The target is a bacterial spore coat protein U domain-containing protein: MRRIAIALTGLALLTAPAFAETLERTVKANSRSAIGGFLSYEVDTCYAADIPDVKVRQSPAHGTIQILPHEQALSQDSRCPGKKVRGLAYVYTPQRGYKGADEVVLDVPWRSNDLNPPTTLTYTYRIRVE

The starting design is an 87-residue minibinder: QRSIPGTFVFDPDEGVVFVANDADAPPEDILSFTPEQAERFKRLAREELGLAVGLAYDPATGRFRLPLQHYPDEVQERLRALYREVQ

Predicted structure:
């Protein structure tokens, strides 16, 4: 079952994303780094929304990516200051000795509320390993 | 009733910056920038408001976006004022 789902993740490269964003990160060589993550919270209550089943559309060519549970406090200047929200962290590990460019593409199935149709948020992380 | 999704960046210098992605927000609540405007806006938000704002790049349009619902109303008004300044 899980291996079939991995194969479908590979096919997602042929699917046009509903919404796409690109983010840039610099990480140290020979180190394990959190490059980003995902969280969603309800505006009126500040409660964490459900954690989506994030799919790796494109794995890094020169490292590995892990999708791990994570709890993040929202900033003091946000609508929900200091609120800890459950989400995901994305942890990148470059191959030993690698320096240069890498890339990860993640698909996040998501909807803003029960009345909206579901969509896919696509995040591209462009990584520089130095 | 309404969820604000986003990603966050772990920056050793900036800390954790949340990049909100609220595709369902009304268009008037989403600020939109050219790359040059985005760079100036981020600098001014840092210098004048003490905010490290996360702007999402949309490759389909070549523009950066900032949905405002992540911030309380008084901060939204200050961000709109900076937005007008960089237009």
């Amino acid at each position: 079952m899980r291996r079939i789902a991995i194969a479908l993740t590979g096919l997602a490269l042929l699917t046009a994303p509903a919404f796409a964003e690109t983010l840039e990160r610099t990480v140290k060589a020979n180190s394990r780094s959190a490059i980003g993550g995902f969280l969603s919270y309800e505006v009126d209550t500040c409660y964490a929304a459900d954690i989506p089943d994030v799919k790796v559309r494109q794995s890094p060519a020169h490292g590995t990516i892990q999708i791990l549970p994570h709890e993040q406090a929202l900033s003091q200047d946000s609508r929900c200051p200091g609120k800890k929200v459950r989400g995901l962290a994305y942890v990148y590990t470059p191959q030993r000795g690698y320096k240069g460019a890498d890339e990860v593409v993640l698909d996040v199935p998501w909807r803003s509320n029960d009345l909206n149709p579901p969509t896919t948020l696509t995040y591209t992380y462009r990584i520089r390993v130095e | 009733q309404r969820s604000i999704p986003g990603t966050f960046v772990f920056d050793p210098d900036e800390g954790v910056v949340f990049v909100a992605n609220d595709a369902d927000a009304p268009p008037e609540d989403i600020l939109s920038f050219t790359p040059e405007q985005a760079e100036r806006f981020k600098r001014l938000a840092r210098e004048e408001l003490g905010l490290a704002v996360g702007l999402a790049y949309d490759p389909a349009t070549g523009r950066f976006r900032l949905p405002l619902q992540h911030y309380p109303d008084e901060v939204q008004e200050r961000l709109r004022a900076l937005y007008r300044e960089v237009q």

The site consists mostly of strands. The binder's first strand pairs with the target backbone from G37 to V43 and reaches target W110, L121, Y123 and Y125. Other parts of the binder meet target F19 to R25 and the target loop from D77 to R79. All structures and binding effects described here are predictions, with no measurement behind them.

## Trial 1: positions 3 and 21

With S to R at position 3 and N to P at position 21, the design ranks worse than the start, which remains the current lead. Binder S3 rests against target W110 and shares a backbone hydrogen bond with target S112, while binder N21 only grazes the target. The variant cannot be placed reliably, and neither substitution can be blamed alone.

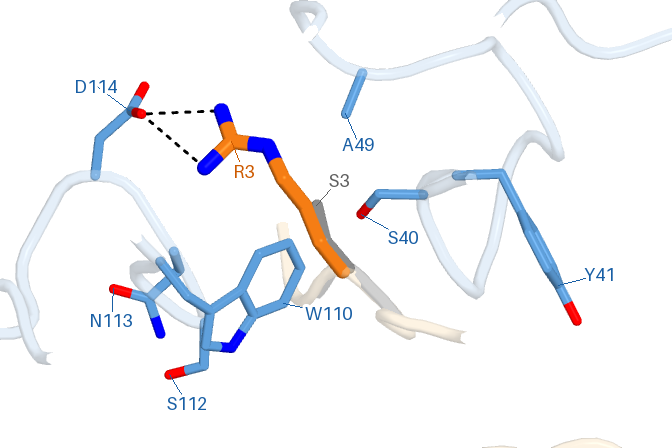
S to R at position 3 near target W110, S112 and D114, with the old side chain gray, the new one orange and target residues blue. Each close-up shows one of several predicted models, with close polar atoms joined by dashes; the description keeps to bonds found in a majority of the models.

## Trial 2: position 2

R to H at position 2 gives a far poorer predicted binder. Binder R2 pairs with target V43 through its backbone, which histidine could in principle also do. No dependable pose emerges, so the contacts leave the drop unexplained.

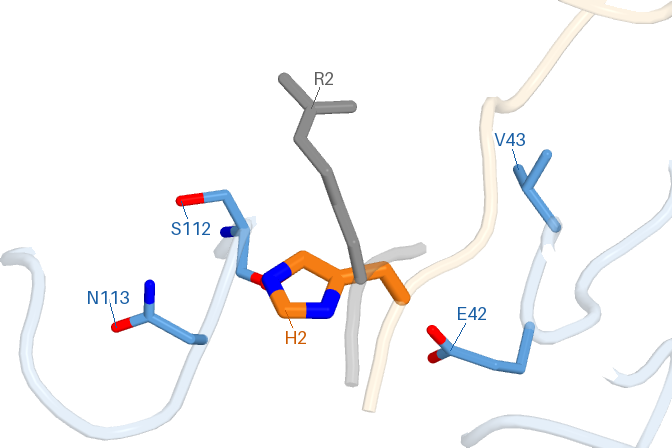
R to H at position 2, beside target E42 and V43.

## Trial 3: position 18

F to L at position 18 is predicted to bind more weakly. Binder F18, in the second strand, lies against target L39. The smaller leucine may cover this hydrophobic spot less fully, though the variant's placement is too uncertain to tell.

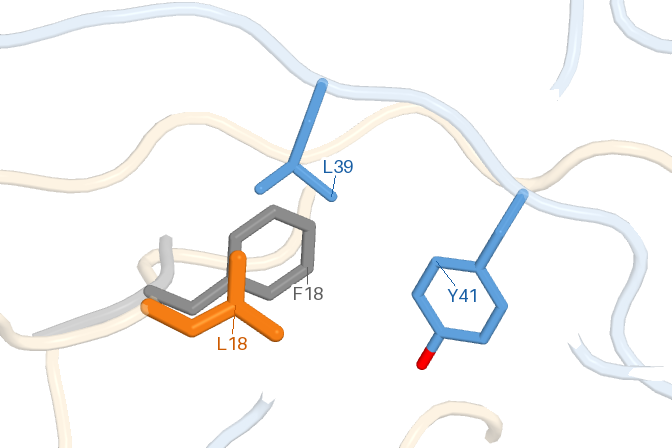
F to L at position 18, with target L39 and Y41.

## Trial 4: positions 4 and 24

I to H at position 4, together with D to I at position 24, ranks far worse. Binder I4 packs against target Y41 and V43, and binder D24 hydrogen-bonds to target S112 and N116. The pair makes a hydrophobic contact polar and a polar contact hydrophobic. Either could be costly, but there is no trustworthy model of the new contacts.

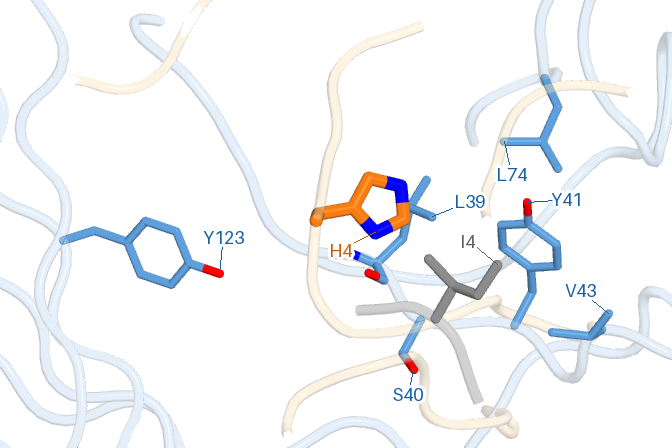
I to H at position 4, laid onto the earlier design's pose near target Y41 and V43.

## Trial 5: position 8

After F to Q at position 8, the design is predicted to bind much worse. Binder F8 lies across target G36 to L39 and touches target H70. Glycines leave a flat surface that probably suits a ring better than a flexible amide, although the variant finds no convincing bound position.

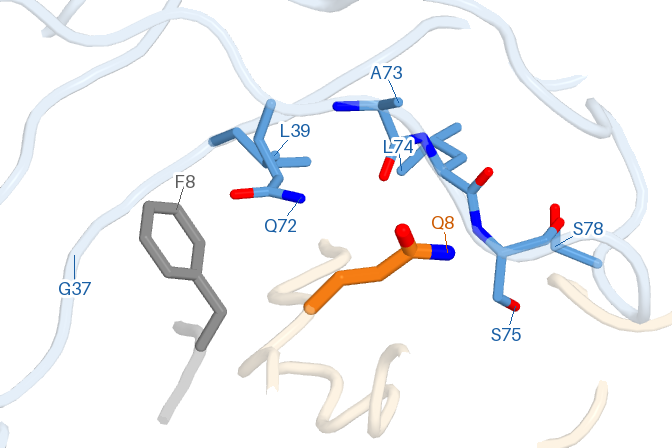
F to Q at position 8, overlaid on the earlier design's pose with target G37, L39 and Q72.

## Trial 6: position 23

With A to P at position 23, the modelled interface improves greatly, and this variant becomes the current lead. In this binder loop, alanine packs against target F19, whereas proline reaches both F19 and W110. Proline's ring sits well against aromatic side chains and may also stiffen the loop. The gain comes despite a lost backbone hydrogen bond between binder F8 and target G37.

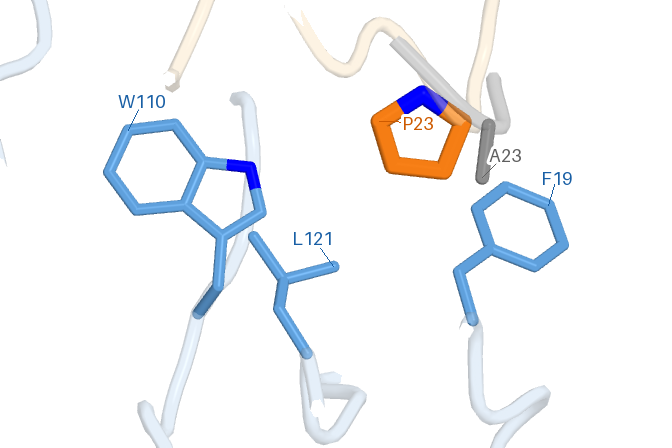
A to P at position 23, with target F19, W110 and L121.

## Trial 7: position 4

I to T at position 4 makes the modelled interface deteriorate sharply. Threonine keeps the backbone hydrogen bonds to target S40 and Y41 but loses the packing against Y41 and V43. Binder R2 also loses its backbone bond to target V43. As histidine hinted, position 4 seems to need hydrophobic bulk in addition to strand pairing.

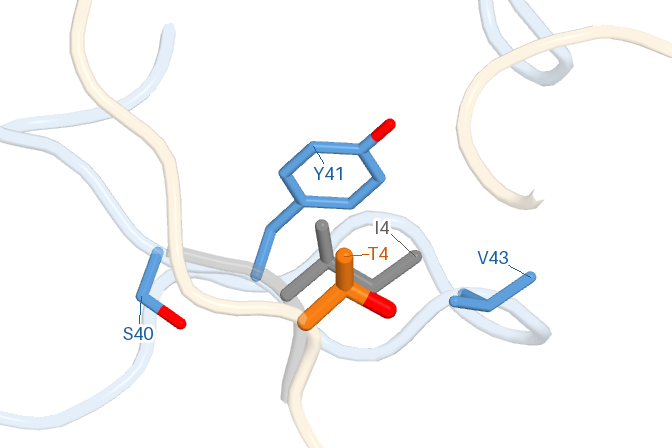
I to T at position 4, beside target S40, Y41 and V43.

## Trial 8: positions 3 and 16

S to R at position 3 with V to P at position 16 is predicted to bind more tightly, and both pass into the current lead. Binder R3 keeps serine's backbone bond to target S112, adds packing against target E42, A49 and N113, and forms a salt bridge with target D114. Binder P16 touches target Q72, as valine did.

The charge pairing is a plausible cause, but neither substitution is tested alone. The same arginine appears in trial 1, so that loss may reflect proline at position 21 or the absence of binder P23.

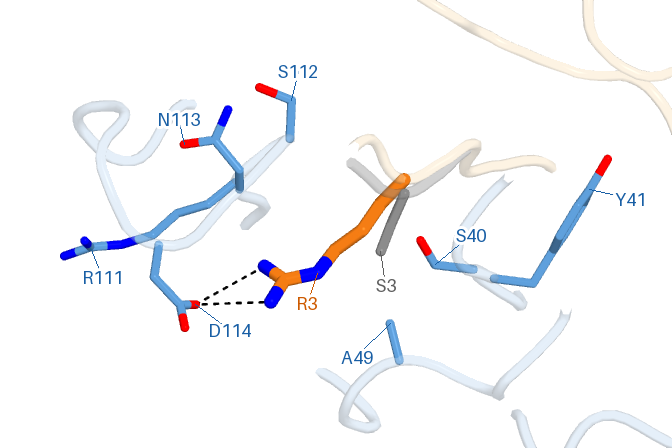
S to R at position 3, with target A49, S112, N113 and D114.

## Trial 9: position 1

Q to L at position 1 ranks worse than the current lead. Binder Q1 leans on target E42, while leucine hardly reaches it. A polar residue probably suits this acidic edge better.

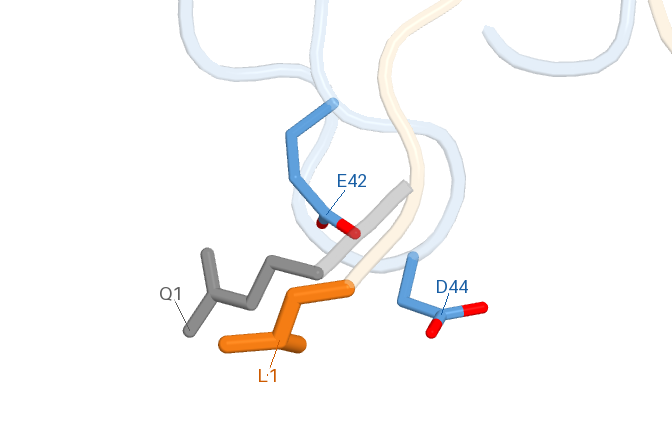
Q to L at position 1, near target E42 and D44.

## Trial 10: positions 7 and 64

T to H at position 7 and F to Y at position 64 produce a much poorer predicted binder. Binder T7 hydrogen-bonds to target Y125 and the backbone of target G37. Histidine trades those bonds for one to target E21, while still packing against target L23 and Y123. Position 64 has no stable target contact either way, so position 7 is the likelier cause, though an effect on the binder's fold remains possible.

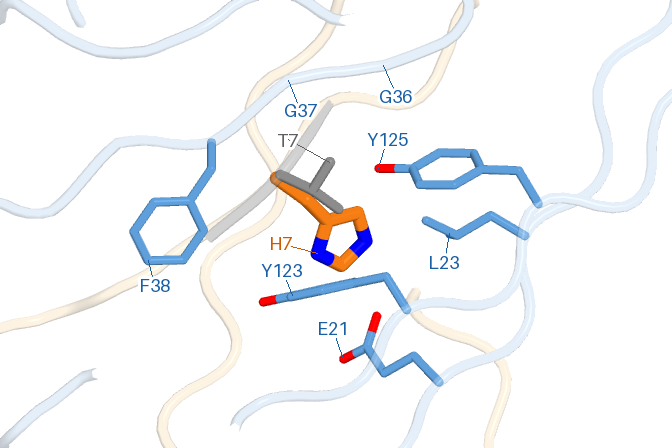
T to H at position 7, among target E21, G37, Y123 and Y125.

## Trial 11: positions 9 and 21

The modelled interface deteriorates with V to F at position 9 and N to E at position 21. Binder V9 packs against target L23, whereas phenylalanine meets target R25. The new glutamate still touches target E21, but now brings two negative charges together. Repulsion may contribute, although it cannot be separated from the effect of position 9.

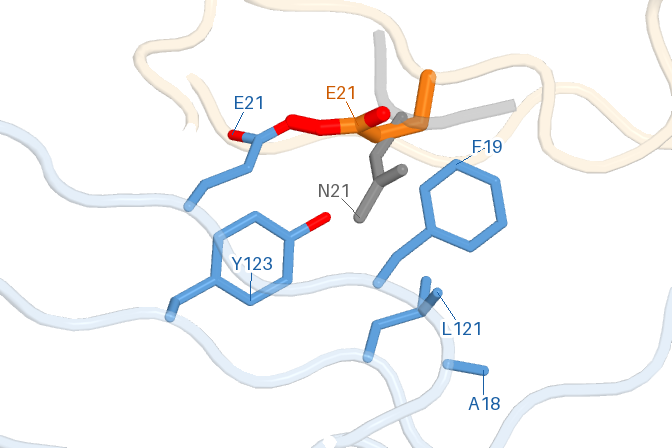
N to E at binder position 21, near target F19, E21 and Y123.

## Trial 12: positions 7 and 73

Combining T to I at position 7 with D to L at position 73 is predicted to bind far more weakly. Isoleucine retains the packing against target L23 and Y123 but lacks threonine's hydrogen bonds. Binder D73 only brushes target R79, and leucine makes no lasting contact. Together with trial 10, this points to the threonine hydroxyl, though both trials include a second substitution.

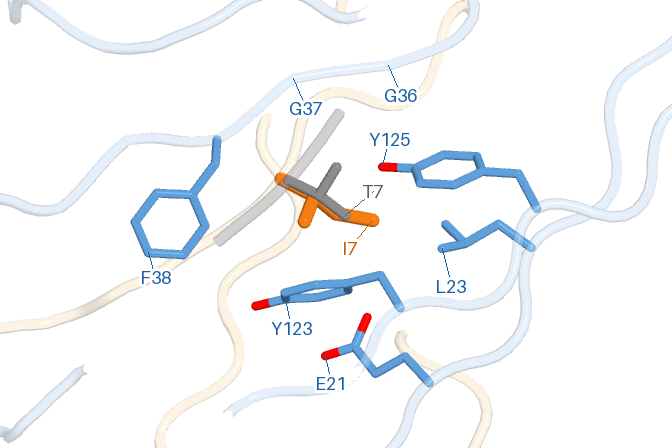
T to I at position 7, with target L23, G37, Y123 and Y125.

## Trial 13: position 6

G to L at position 6 ranks far worse. Leucine keeps glycine's backbone bond to target L39 and adds packing against it, but binder F18 loses contact with target L39 and Y41. The new side chain appears to crowd out the aromatic ring for which glycine leaves room.

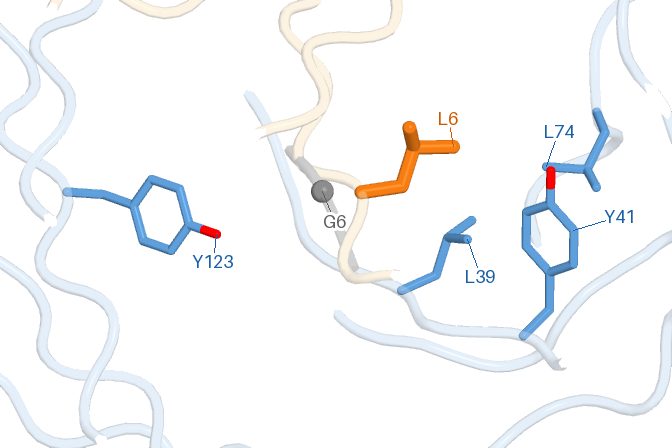
G to L at position 6, beside target L39 and Y41.

## Trial 14: position 71

With Y to F at position 71, the design is predicted to bind much worse. This binder loop residue keeps its backbone bond to target R79 but no longer rests against target D77. The hydroxyl may suit that polar loop, although the modest contact changes do not fully explain so large a drop.

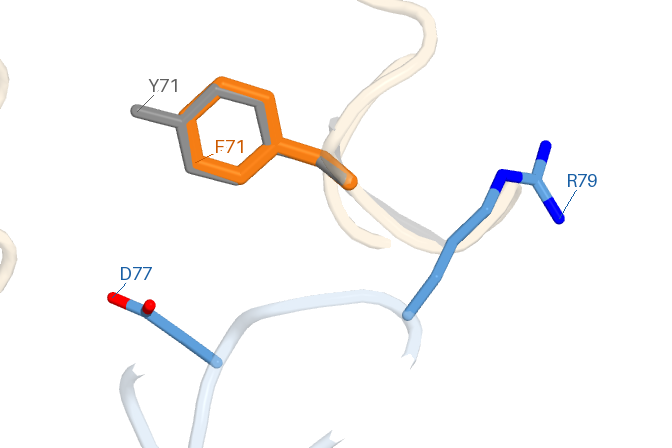
Y to F at position 71, with target D77 and R79.

## Trial 15: position 20

A to K at position 20 yields a far poorer predicted binder. Binder A20, in the second strand, makes only glancing contact with target E21, and the variant has no reliable pose. A long, charged side chain may not fit here, but the contacts do not establish a cause.

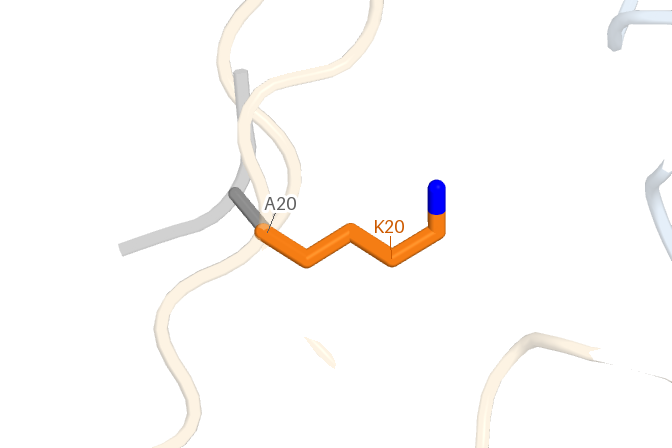
A to K at position 20, with no target residue close enough to be drawn.

## Trial 16: position 2

R to I at position 2 is predicted to bind better and joins the current lead. Both residues pair with the backbone of target V43 and pack against it. Isoleucine is hydrophobic and favors strands, so it may suit this spot better than arginine or histidine. Nearby, binder R3 gains contact with target W110 but loses its backbone bond to target S112, and binder P23 no longer packs against W110.

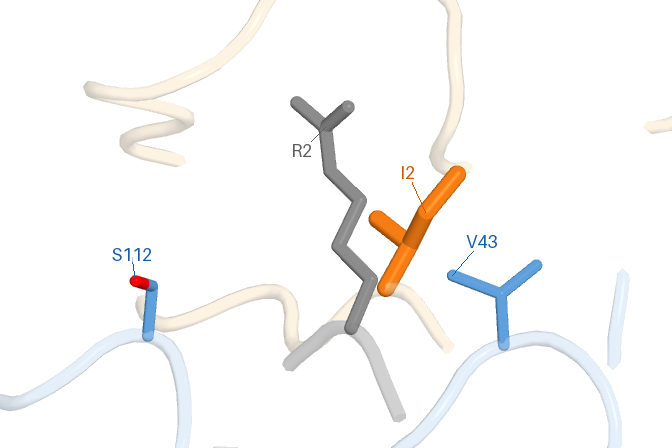
R to I at position 2, near target V43 and S112.

## The best design and what the target favors

The best design ranks far better than the start. It carries R to I at position 2, S to R at position 3, V to P at position 16 and A to P at position 23.

Its sequence is: QIRIPGTFVFDPDEGPVFVANDPDAPPEDILSFTPEQAERFKRLAREELGLAVGLAYDPATGRFRLPLQHYPDEVQERLRALYREVQ

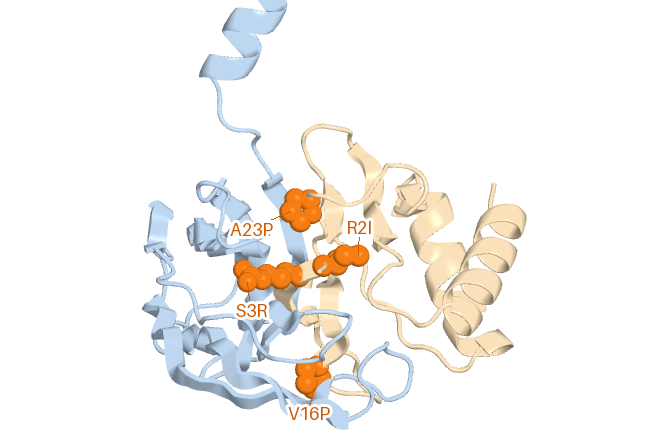
The whole final complex, with the target pale blue, the binder pale orange and side chains that differ from the start as orange spheres.

The predictions favor a binder whose first strand pairs with the target and matches its chemistry position by position. That means isoleucines at positions 2 and 4 for target V43 and Y41, a glycine at 6 that leaves room for binder F18, and an aromatic ring at 8. Position 7 appears to need threonine's hydroxyl for target G37 and Y125. Arginine at 3 complements target E42 and D114, although its benefit is seen only alongside proline at 16.

Beyond that strand, the models prefer phenylalanine at 18, alanine at 20 and tyrosine at 71, while proline at 23, beside target F19, gives the largest predicted gain. They argue against histidine at 2, leucine at 1, polar side chains at 4 or 8, added bulk at 6 or 20 and, less certainly, a negative charge beside target E21.